User: The target is a FAS1-like dehydratase domain-containing protein from Bacillales.

Target sequence: MNKQKDDRVGIKLEPFTYKVERCKVRELLYALDNNQSIGVEDGFIPPTFPTVIEFWGSPSSVSKNLGLKIEKVLHGGQEYEYLGKIRIGDDITVYGEVEDVYTKAAMNFVVIKKEFVNQHGETVVVGRSTIIERH

Starting minibinder: GRWWLLAIPQDGGLEVFVAAPRPRNRYTLYPAPVRSDEDVDEFVEYVVSDIDELSEAQRRRLRRILRREIRRALRRRHEPYVGGVFDL

The two are predicted to dock like this:
């Protein structure tokens, strides 16, 4: 017996493209190296960089893309899986889609899958984030 | 594994992300807005308590490192990023 899917499953977020610029990577590496007893190689892209791409590259927030009321939104979690490398000079296009929506304890859990695709069509990162919408 | 910290100035405070290493080249990110030392302490306890596989010595070390680094990021919130990397 099939259960009716939430109408939001399958909704695609507005895709965007982010240019991985040497100056931005250098800023991040400088911040890390200045903090460090452990050296970071020139041109190394740290595993927090997909967050940088999303934070600065997205034209609008996930809440706005999905029509969520910001005062009712909590961030539940975020995971990234690295399938390839992000390199300086890449154009990374991020595609987001609502993968699942479920209700628990009077809250809606919206799971969003994001694919980070380089200029060669290769998926280099897959992310999943959970947004919790209070009732 | 290697842990990463990123703090981005936003709205007079920080958006802080702690990246905890996971198997198979994955990371769990713990996000939080941080505006005060109280926010730092709350966030640090959240991260430390969420990870079941840490030893008590690792929890003490993680607590110490995160408090130090996030408080440093609060003092430097005029910069576009403040970051950190460490091992437990």
């Amino acid at each position: 017996m099939n259960k009716q899917k939430d109408d939001r499953v399958g909704i695609k977020l507005e895709p965007f493209t982010y240019k991985v610029e040497r100056c931005k990577v250098r800023e991040l590496l400088y911040a890390l190296d200045n903090n460090q007893s452990i050296g970071v190689e020139d041109g190394f892209i740290p595993p927090t960089f997909p967050t940088v791409i999303e934070f600065w590259g997205s034209p609008s927030s996930v809440s706005k893309n999905l029509g969520l009321k910001i005062e009712k939104v909590l961030h539940g979690g975020q995971e990234y899986e690295y399938l390839g490398k992000i390199r300086i000079g890449d154009d990374i296009t991020v595609y987001g889609e609502v993968e699942d929506v479920y209700t628990k304890a009077a809250m809606n859990f919206v799971v969003i899958k994001k694919e980070f695709v380089n200029q060669h069509g290769e998926t280099v990162v897959v992310g999943r984030s959970t947004i919790i919408e209070r009732h | 594994g290697r842990w990463w910290l990123l703090a981005i100035p936003q709205d007079g405070g920080l958006e802080v992300f702690v990246a905890a290493p996971r198997p198979r080249n994955r990371y769990t990110l713990y996000p939080a807005p941080v505006r005060s030392d109280e926010d730092v302490d709350e966030f640090v306890e959240y991260v430390v308590s969420d990870i079941d596989e840490l030893s008590e010595a690792q929890r003490r070390r993680l607590r110490r490192i995160l408090r130090r680094e996030i408080r440093r990021a609060l003092r430097r919130r005029h910069e576009p990023y403040v970051g950190g990397v460490f091992d437990l």

Expert: All structures and outcomes here are computed predictions, and none has been confirmed by experiment.

User: What does Q10A/S49A/E69A do? Binder Gln10 grazes target Phe55, while the helical Ser49 and Glu69 make no lasting contact.

Expert: The design scores about level with the start, which remains the current lead. None of the alanines engages the target, and binder Arg26 loses its salt bridge to target Glu79, suggesting that this bridge is dispensable.

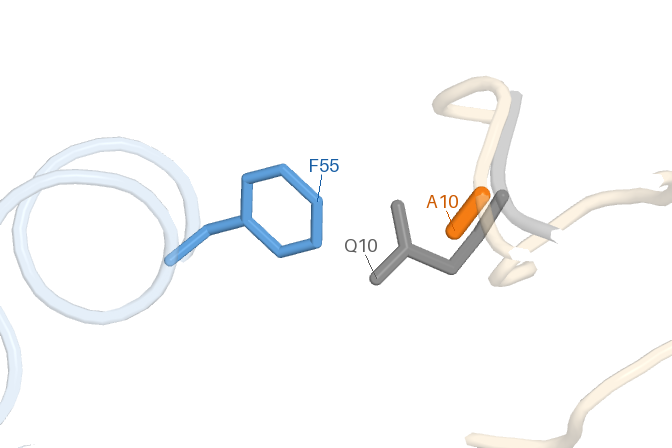
Q10A beside target Phe55, with the old side chain gray, the new one orange and the target blue. Dashes in these pictures mark polar contacts in a single prediction; a bond that most other predictions lack is treated as absent in the text.

User: And R2W/L5F/F17L/Y27F? Binder Arg2 and Leu5 skim target Ile38 and Leu32, respectively. Binder Phe17 rests on target Thr51, and binder Tyr27 lies against target Pro47 and Tyr82 while pairing backbones with Tyr80.

Expert: It is predicted to bind far worse and is dropped. The binder cannot be placed reliably, so contacts cannot explain the loss.

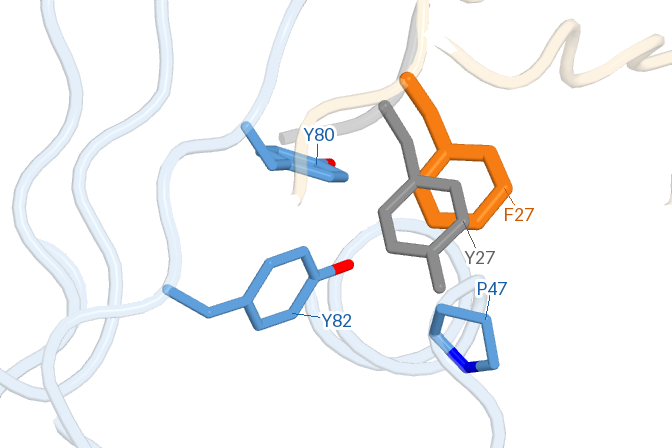
Y27F with target Pro47, Tyr80 and Tyr82.

User: What about P80R? This binder loop proline lightly brushes target Glu27.

Expert: The design is expected to be a stronger binder and becomes the current lead. Arg80 itself finds no steady partner, but binder Leu6 shifts from target Thr48 to Leu28, and binder Phe17 gains target Thr48 and Val52. Removing the rigid proline may let the sheet settle differently.

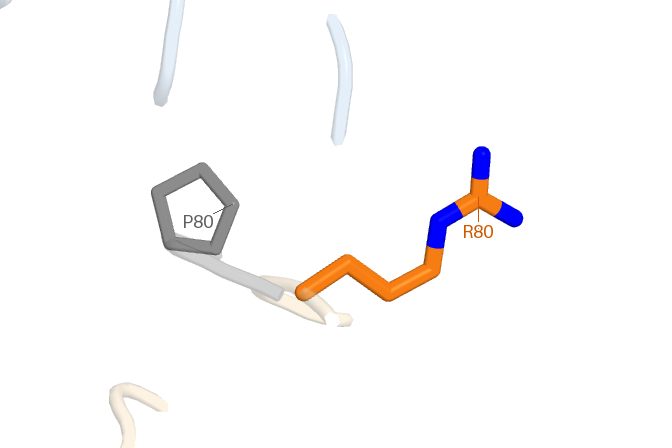
P80R, with the previous binder overlaid on the new pose and no target residue near enough to draw.

User: How does L6E/I8V/Y27I/P31V fare? These binder strand residues meet, in order, target Leu28; Val52, Phe55 and Trp56; Pro47, Tyr80 and Tyr82; and Gln78.

Expert: It scores far below the current lead and is set aside. No trustworthy pose emerges. Putting a charge against a leucine and removing an aromatic ring are plausible costs, though neither is isolated.

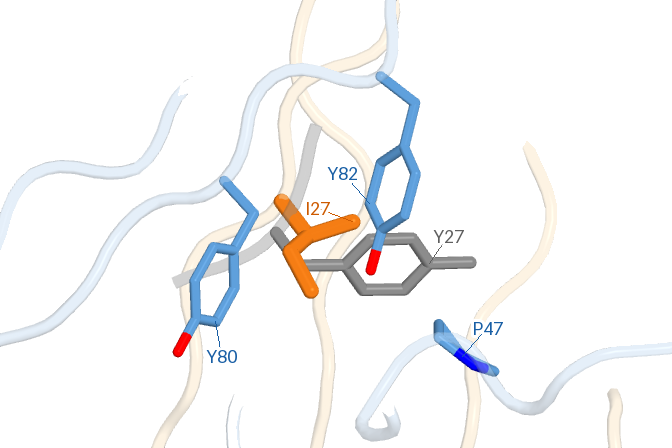
Y27I with target Pro47, Tyr80 and Tyr82.

User: What of Q10E/E56D/G84A? Binder Gln10 now leans on target Phe55, binder Glu56 has no regular partner, and binder Gly84 grazes target Leu32.

Expert: This is predicted to bind better, and all three changes carry forward. Glu10 stays on target Phe55, Asp56 remains uninvolved, and Ala84 skims target Leu32 and Asn35. Binder Thr28 gains a hydrogen bond to target Glu79, which may help, but no single change can take credit.

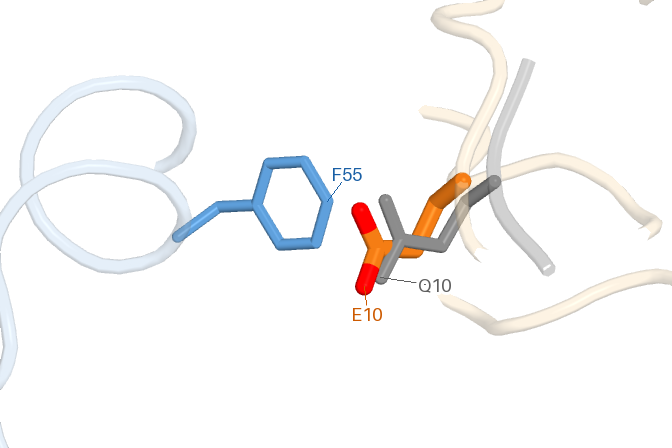
Q10E beside target Phe55.

User: And L5Y/L6S/L29T? Binder Leu5 brushes target Leu32, and binder Leu6 sits against target Leu28 and Leu32. Binder Leu29 contacts target Thr51 and Tyr80 and pairs backbones with Gln78.

Expert: A much weaker binder is expected, so the current lead stays. Tyr5 and Thr29 keep the old contacts, while Ser6 trades the target leucines for a hydrogen bond to Thr48. Binder Asn25 loses its backbone bond to target Tyr82. New salt bridges, from binder Arg26 and Arg80 to target Glu79 and Glu27, apparently cannot offset that and the lost nonpolar bulk.

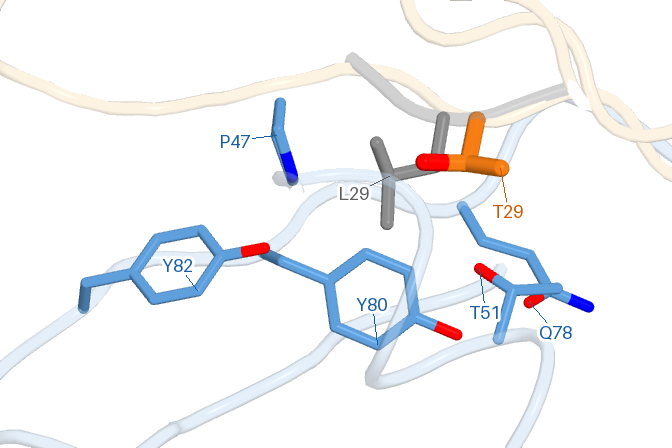
L29T among target Pro47, Thr51, Gln78, Tyr80 and Tyr82.

User: What happens with P9S/E15R/A20R/F43L? Of these binder residues, only Glu15 consistently meets the target, at Phe55.

Expert: The design scores above the current lead and replaces it. Arg15 still lies on target Phe55, and the other new residues make no lasting contact. Binder Leu6, Ile8 and Leu29 gain target Thr48, Phe55 and Gln78, respectively, while binder Ile8 and Phe17 leave target Val52, and Phe17 also leaves Thr48. This repacking may help, but its cause is unresolved.

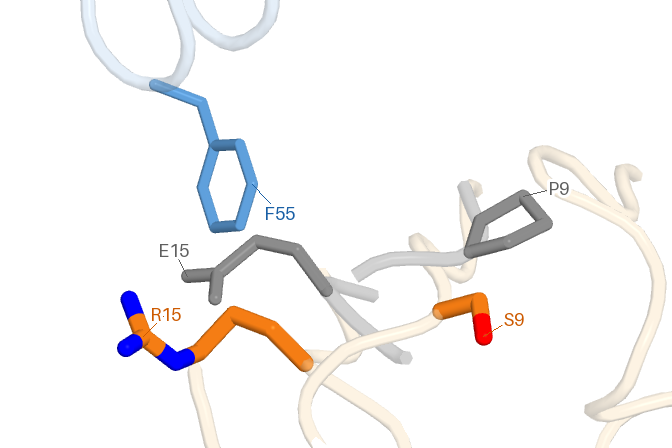
E15R and P9S, with target Phe55.

User: What about F17M alone? The binder's ring, on its second strand, rests against target Thr51.

Expert: It is predicted to bind far worse and is not kept. Met17 still reaches Thr51, but binder Tyr81 loses target Val52. A flexible chain probably fills this space less well than a flat, rigid ring.

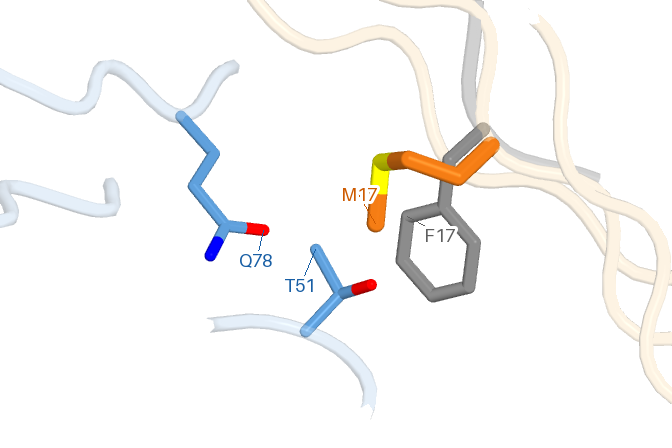
F17M with target Thr51 and Gln78.

User: And R24H/Y81I/A84L? Binder Arg24 and Ala84 graze target Glu81 and Leu32, respectively. Binder Tyr81 nestles against target Glu27, Leu28 and Val52 and hydrogen-bonds to Trp56.

Expert: This scores far below the current lead, which stands. His24 has no steady contact, and Leu84 skims target Leu32 and Gln36. Ile81 meets target Glu27, Leu28 and Ala31 but misses Val52 and Trp56, and binder Arg80 also loses Trp56. Losing tyrosine's reach is a likely cost, though not isolated.

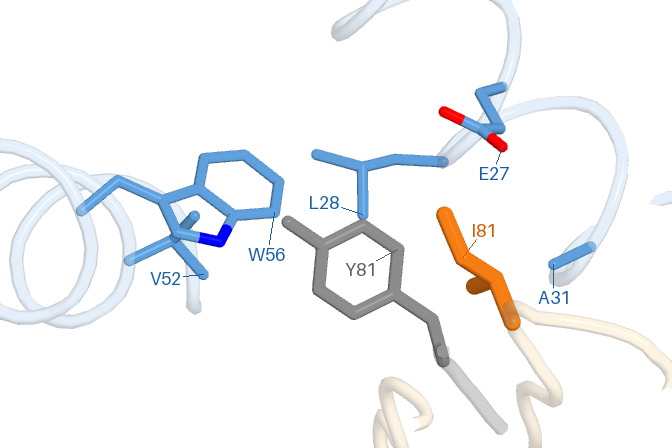
Y81I among target Glu27, Leu28, Ala31, Val52 and Trp56.

User: How about F17Y/R24L/R26E/E69D? Binder Phe17 sits on target Thr51. Binder Arg24 brushes target Glu81, binder Arg26 lies against it, and binder Glu69 is uninvolved.

Expert: The design is expected to be a weaker binder and is discarded. Tyr17 keeps Thr51, while Leu24 and Asp69 have no regular partners. Glu26 puts negative charge beside target Glu81, so repulsion may contribute, as may the added hydroxyl on Tyr17.

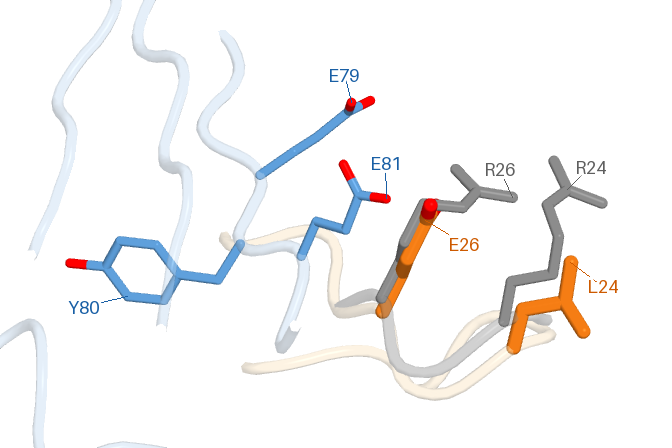
R26E and R24L with target Glu79, Tyr80 and Glu81.

User: What does E10A/L14I/R15E do? Binder Glu10 and Arg15 both lean on target Phe55, and binder Leu14 makes no lasting contact.

Expert: It is predicted to bind about as well, leaving the current lead in place. Glu15 holds Phe55, Ala10 only grazes it, and Ile14 remains uninvolved. This patch seems to demand no particular charge.

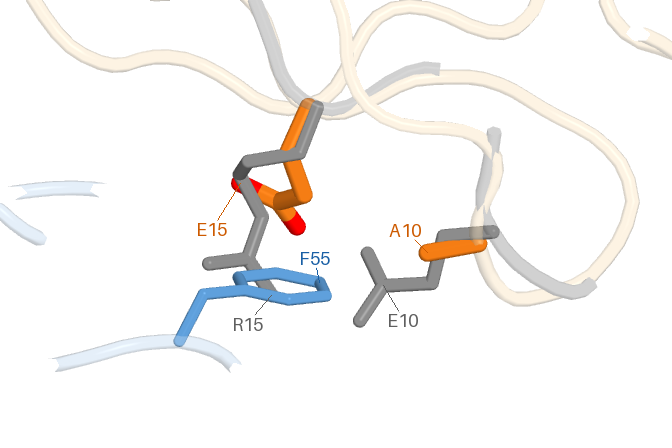
R15E and E10A beside target Phe55.

User: And I8G? Binder Ile8 lies against target Phe55 and Trp56.

Expert: The design scores about even with the current lead and is not adopted. Gly8 only skims target Trp56, and binder Arg80 and Tyr81 lose their hold on that ring. However, binder Arg15 and Phe17 now reach it, and Phe17 adds target Phe55, so neighbors may compensate.

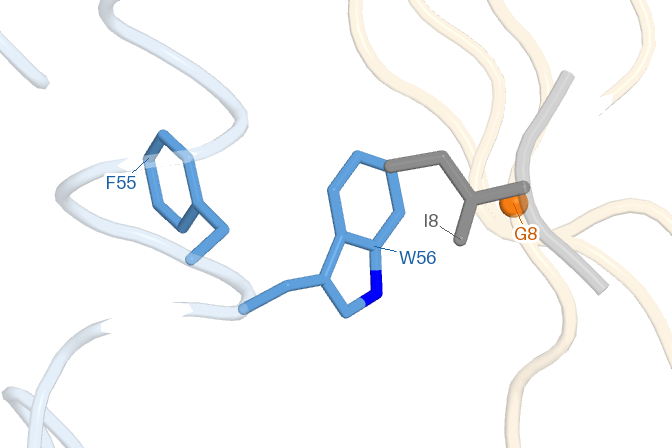
I8G with target Phe55 and Trp56.

User: What about A84E? This alanine, on the binder's fourth strand, just reaches target Leu32.

Expert: Predicted binding is essentially unchanged, and the current lead keeps alanine. Glu84 merely brushes target Leu32 and Asn34, probably leaving its charge exposed to water.

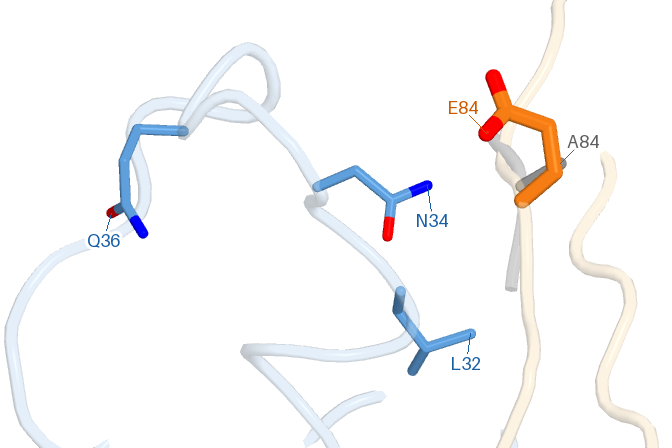
A84E near target Leu32, Asn34 and Gln36.

User: How does F17T/N25M/Y27F/E69L fare? Binder Phe17 contacts target Thr51, and binder Asn25 pairs backbones with target Tyr82. Binder Tyr27 meets target Pro47, Tyr80 and Tyr82, while binder Glu69 has no partner.

Expert: It is expected to be a far weaker binder and is dropped. Phe27 preserves the tyrosine's contacts, Met25 keeps the backbone bond and also leans on target Tyr82, and Leu69 stays uninvolved. Thr17 hardly reaches target Thr51. Given F17M, the missing ring is the likeliest cause.

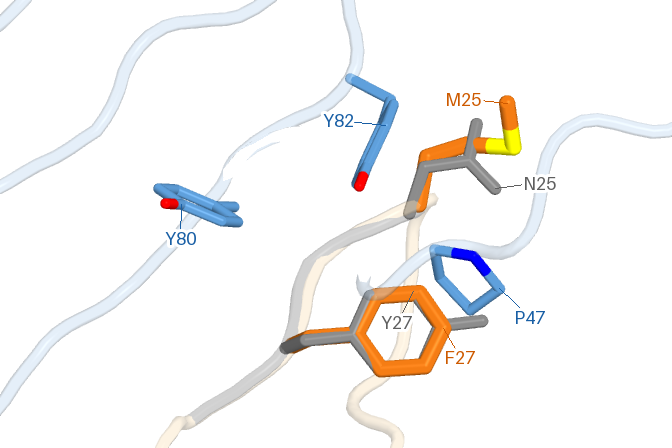
Y27F and N25M with target Pro47, Tyr80 and Tyr82.

User: And L29V/R80P/V85A? Binder Leu29 meets target Gln78 and Tyr80, and binder Val85 meets target Leu32. Binder Arg80 now forms a salt bridge with target Glu27 and rests on Trp56, near the like-charged Lys24.

Expert: This is predicted to bind worse and is not retained. Val29 keeps target Tyr80 and the backbone bond to Gln78 but loses the packing there. Pro80 disengages, Ala85 shifts to target Ile38, and binder Tyr81 trades target Val52 for a hydrogen bond to Lys24. Both the smaller side chains and the restored proline may contribute.

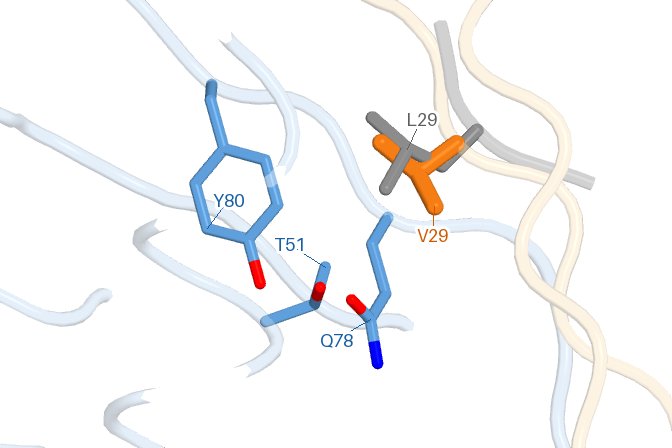
L29V with target Thr51, Gln78 and Tyr80.

User: What of R26K/R72E/R76S/R80H? Binder Arg26 lies on target Glu81, binder Arg72 has no steady contact, binder Arg76 grazes target Asn34, and binder Arg80 engages target Glu27 and Trp56.

Expert: It scores far below the current lead and is set aside. Lys26 keeps Glu81, but the other new residues make no lasting contact. Losing Arg80's interactions, along with positive charge near the target's glutamates, may explain this.

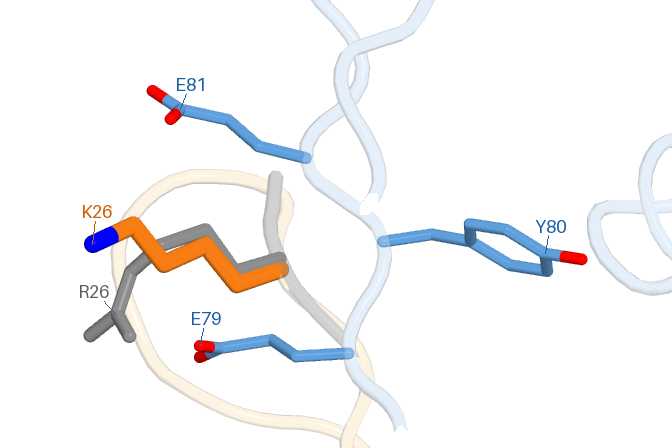
R26K with target Glu79, Tyr80 and Glu81.

User: Which design is best overall?

Expert: The one carrying P9S/Q10E/E15R/A20R/F43L/E56D/P80R/G84A, which is predicted to bind far better than the start.

Its sequence: GRWWLLAISEDGGLRVFVARPRPRNRYTLYPAPVRSDEDVDELVEYVVSDIDELSDAQRRRLRRILRREIRRALRRRHERYVGAVFDL

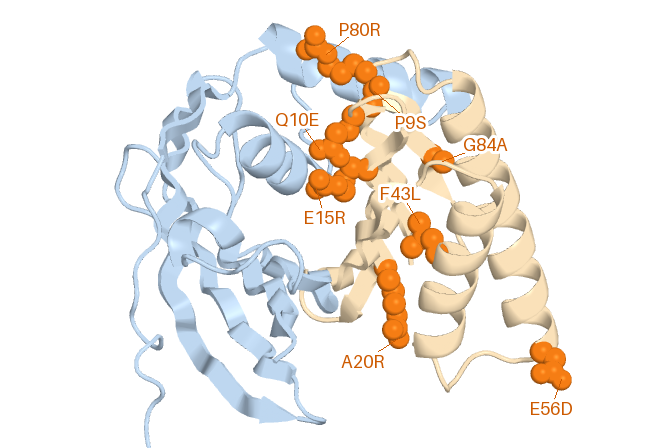
The final complex, with the target pale blue, the binder pale orange and side chains that differ from the start as orange spheres.

User: What does this target want from a binder?

Expert: The predictions favor an edge strand in which binder Asn25, Tyr27 and Leu29 pair backbones with target Tyr82, Tyr80 and Gln78, alongside large nonpolar side chains covering the target's helices. Phenylalanine at binder position 17, over target Thr51, has the clearest support. Leucines at binder positions 6 and 29 and tyrosines at 27 and 81 also look preferred, though only from combined changes. Binder Trp4 covers target Leu32, Phe44, Pro46 and Pro47 but is never varied. Arginine is favored at binder position 80, near target Glu27 and Trp56.

Binder positions 8, 10, 15 and 84 appear tolerant. The predictions argue against replacing binder Phe17 and, less directly, against polar residues at 6 and 29, losing the rings at 27 and 81, or placing an acid at 26 beside target Glu81.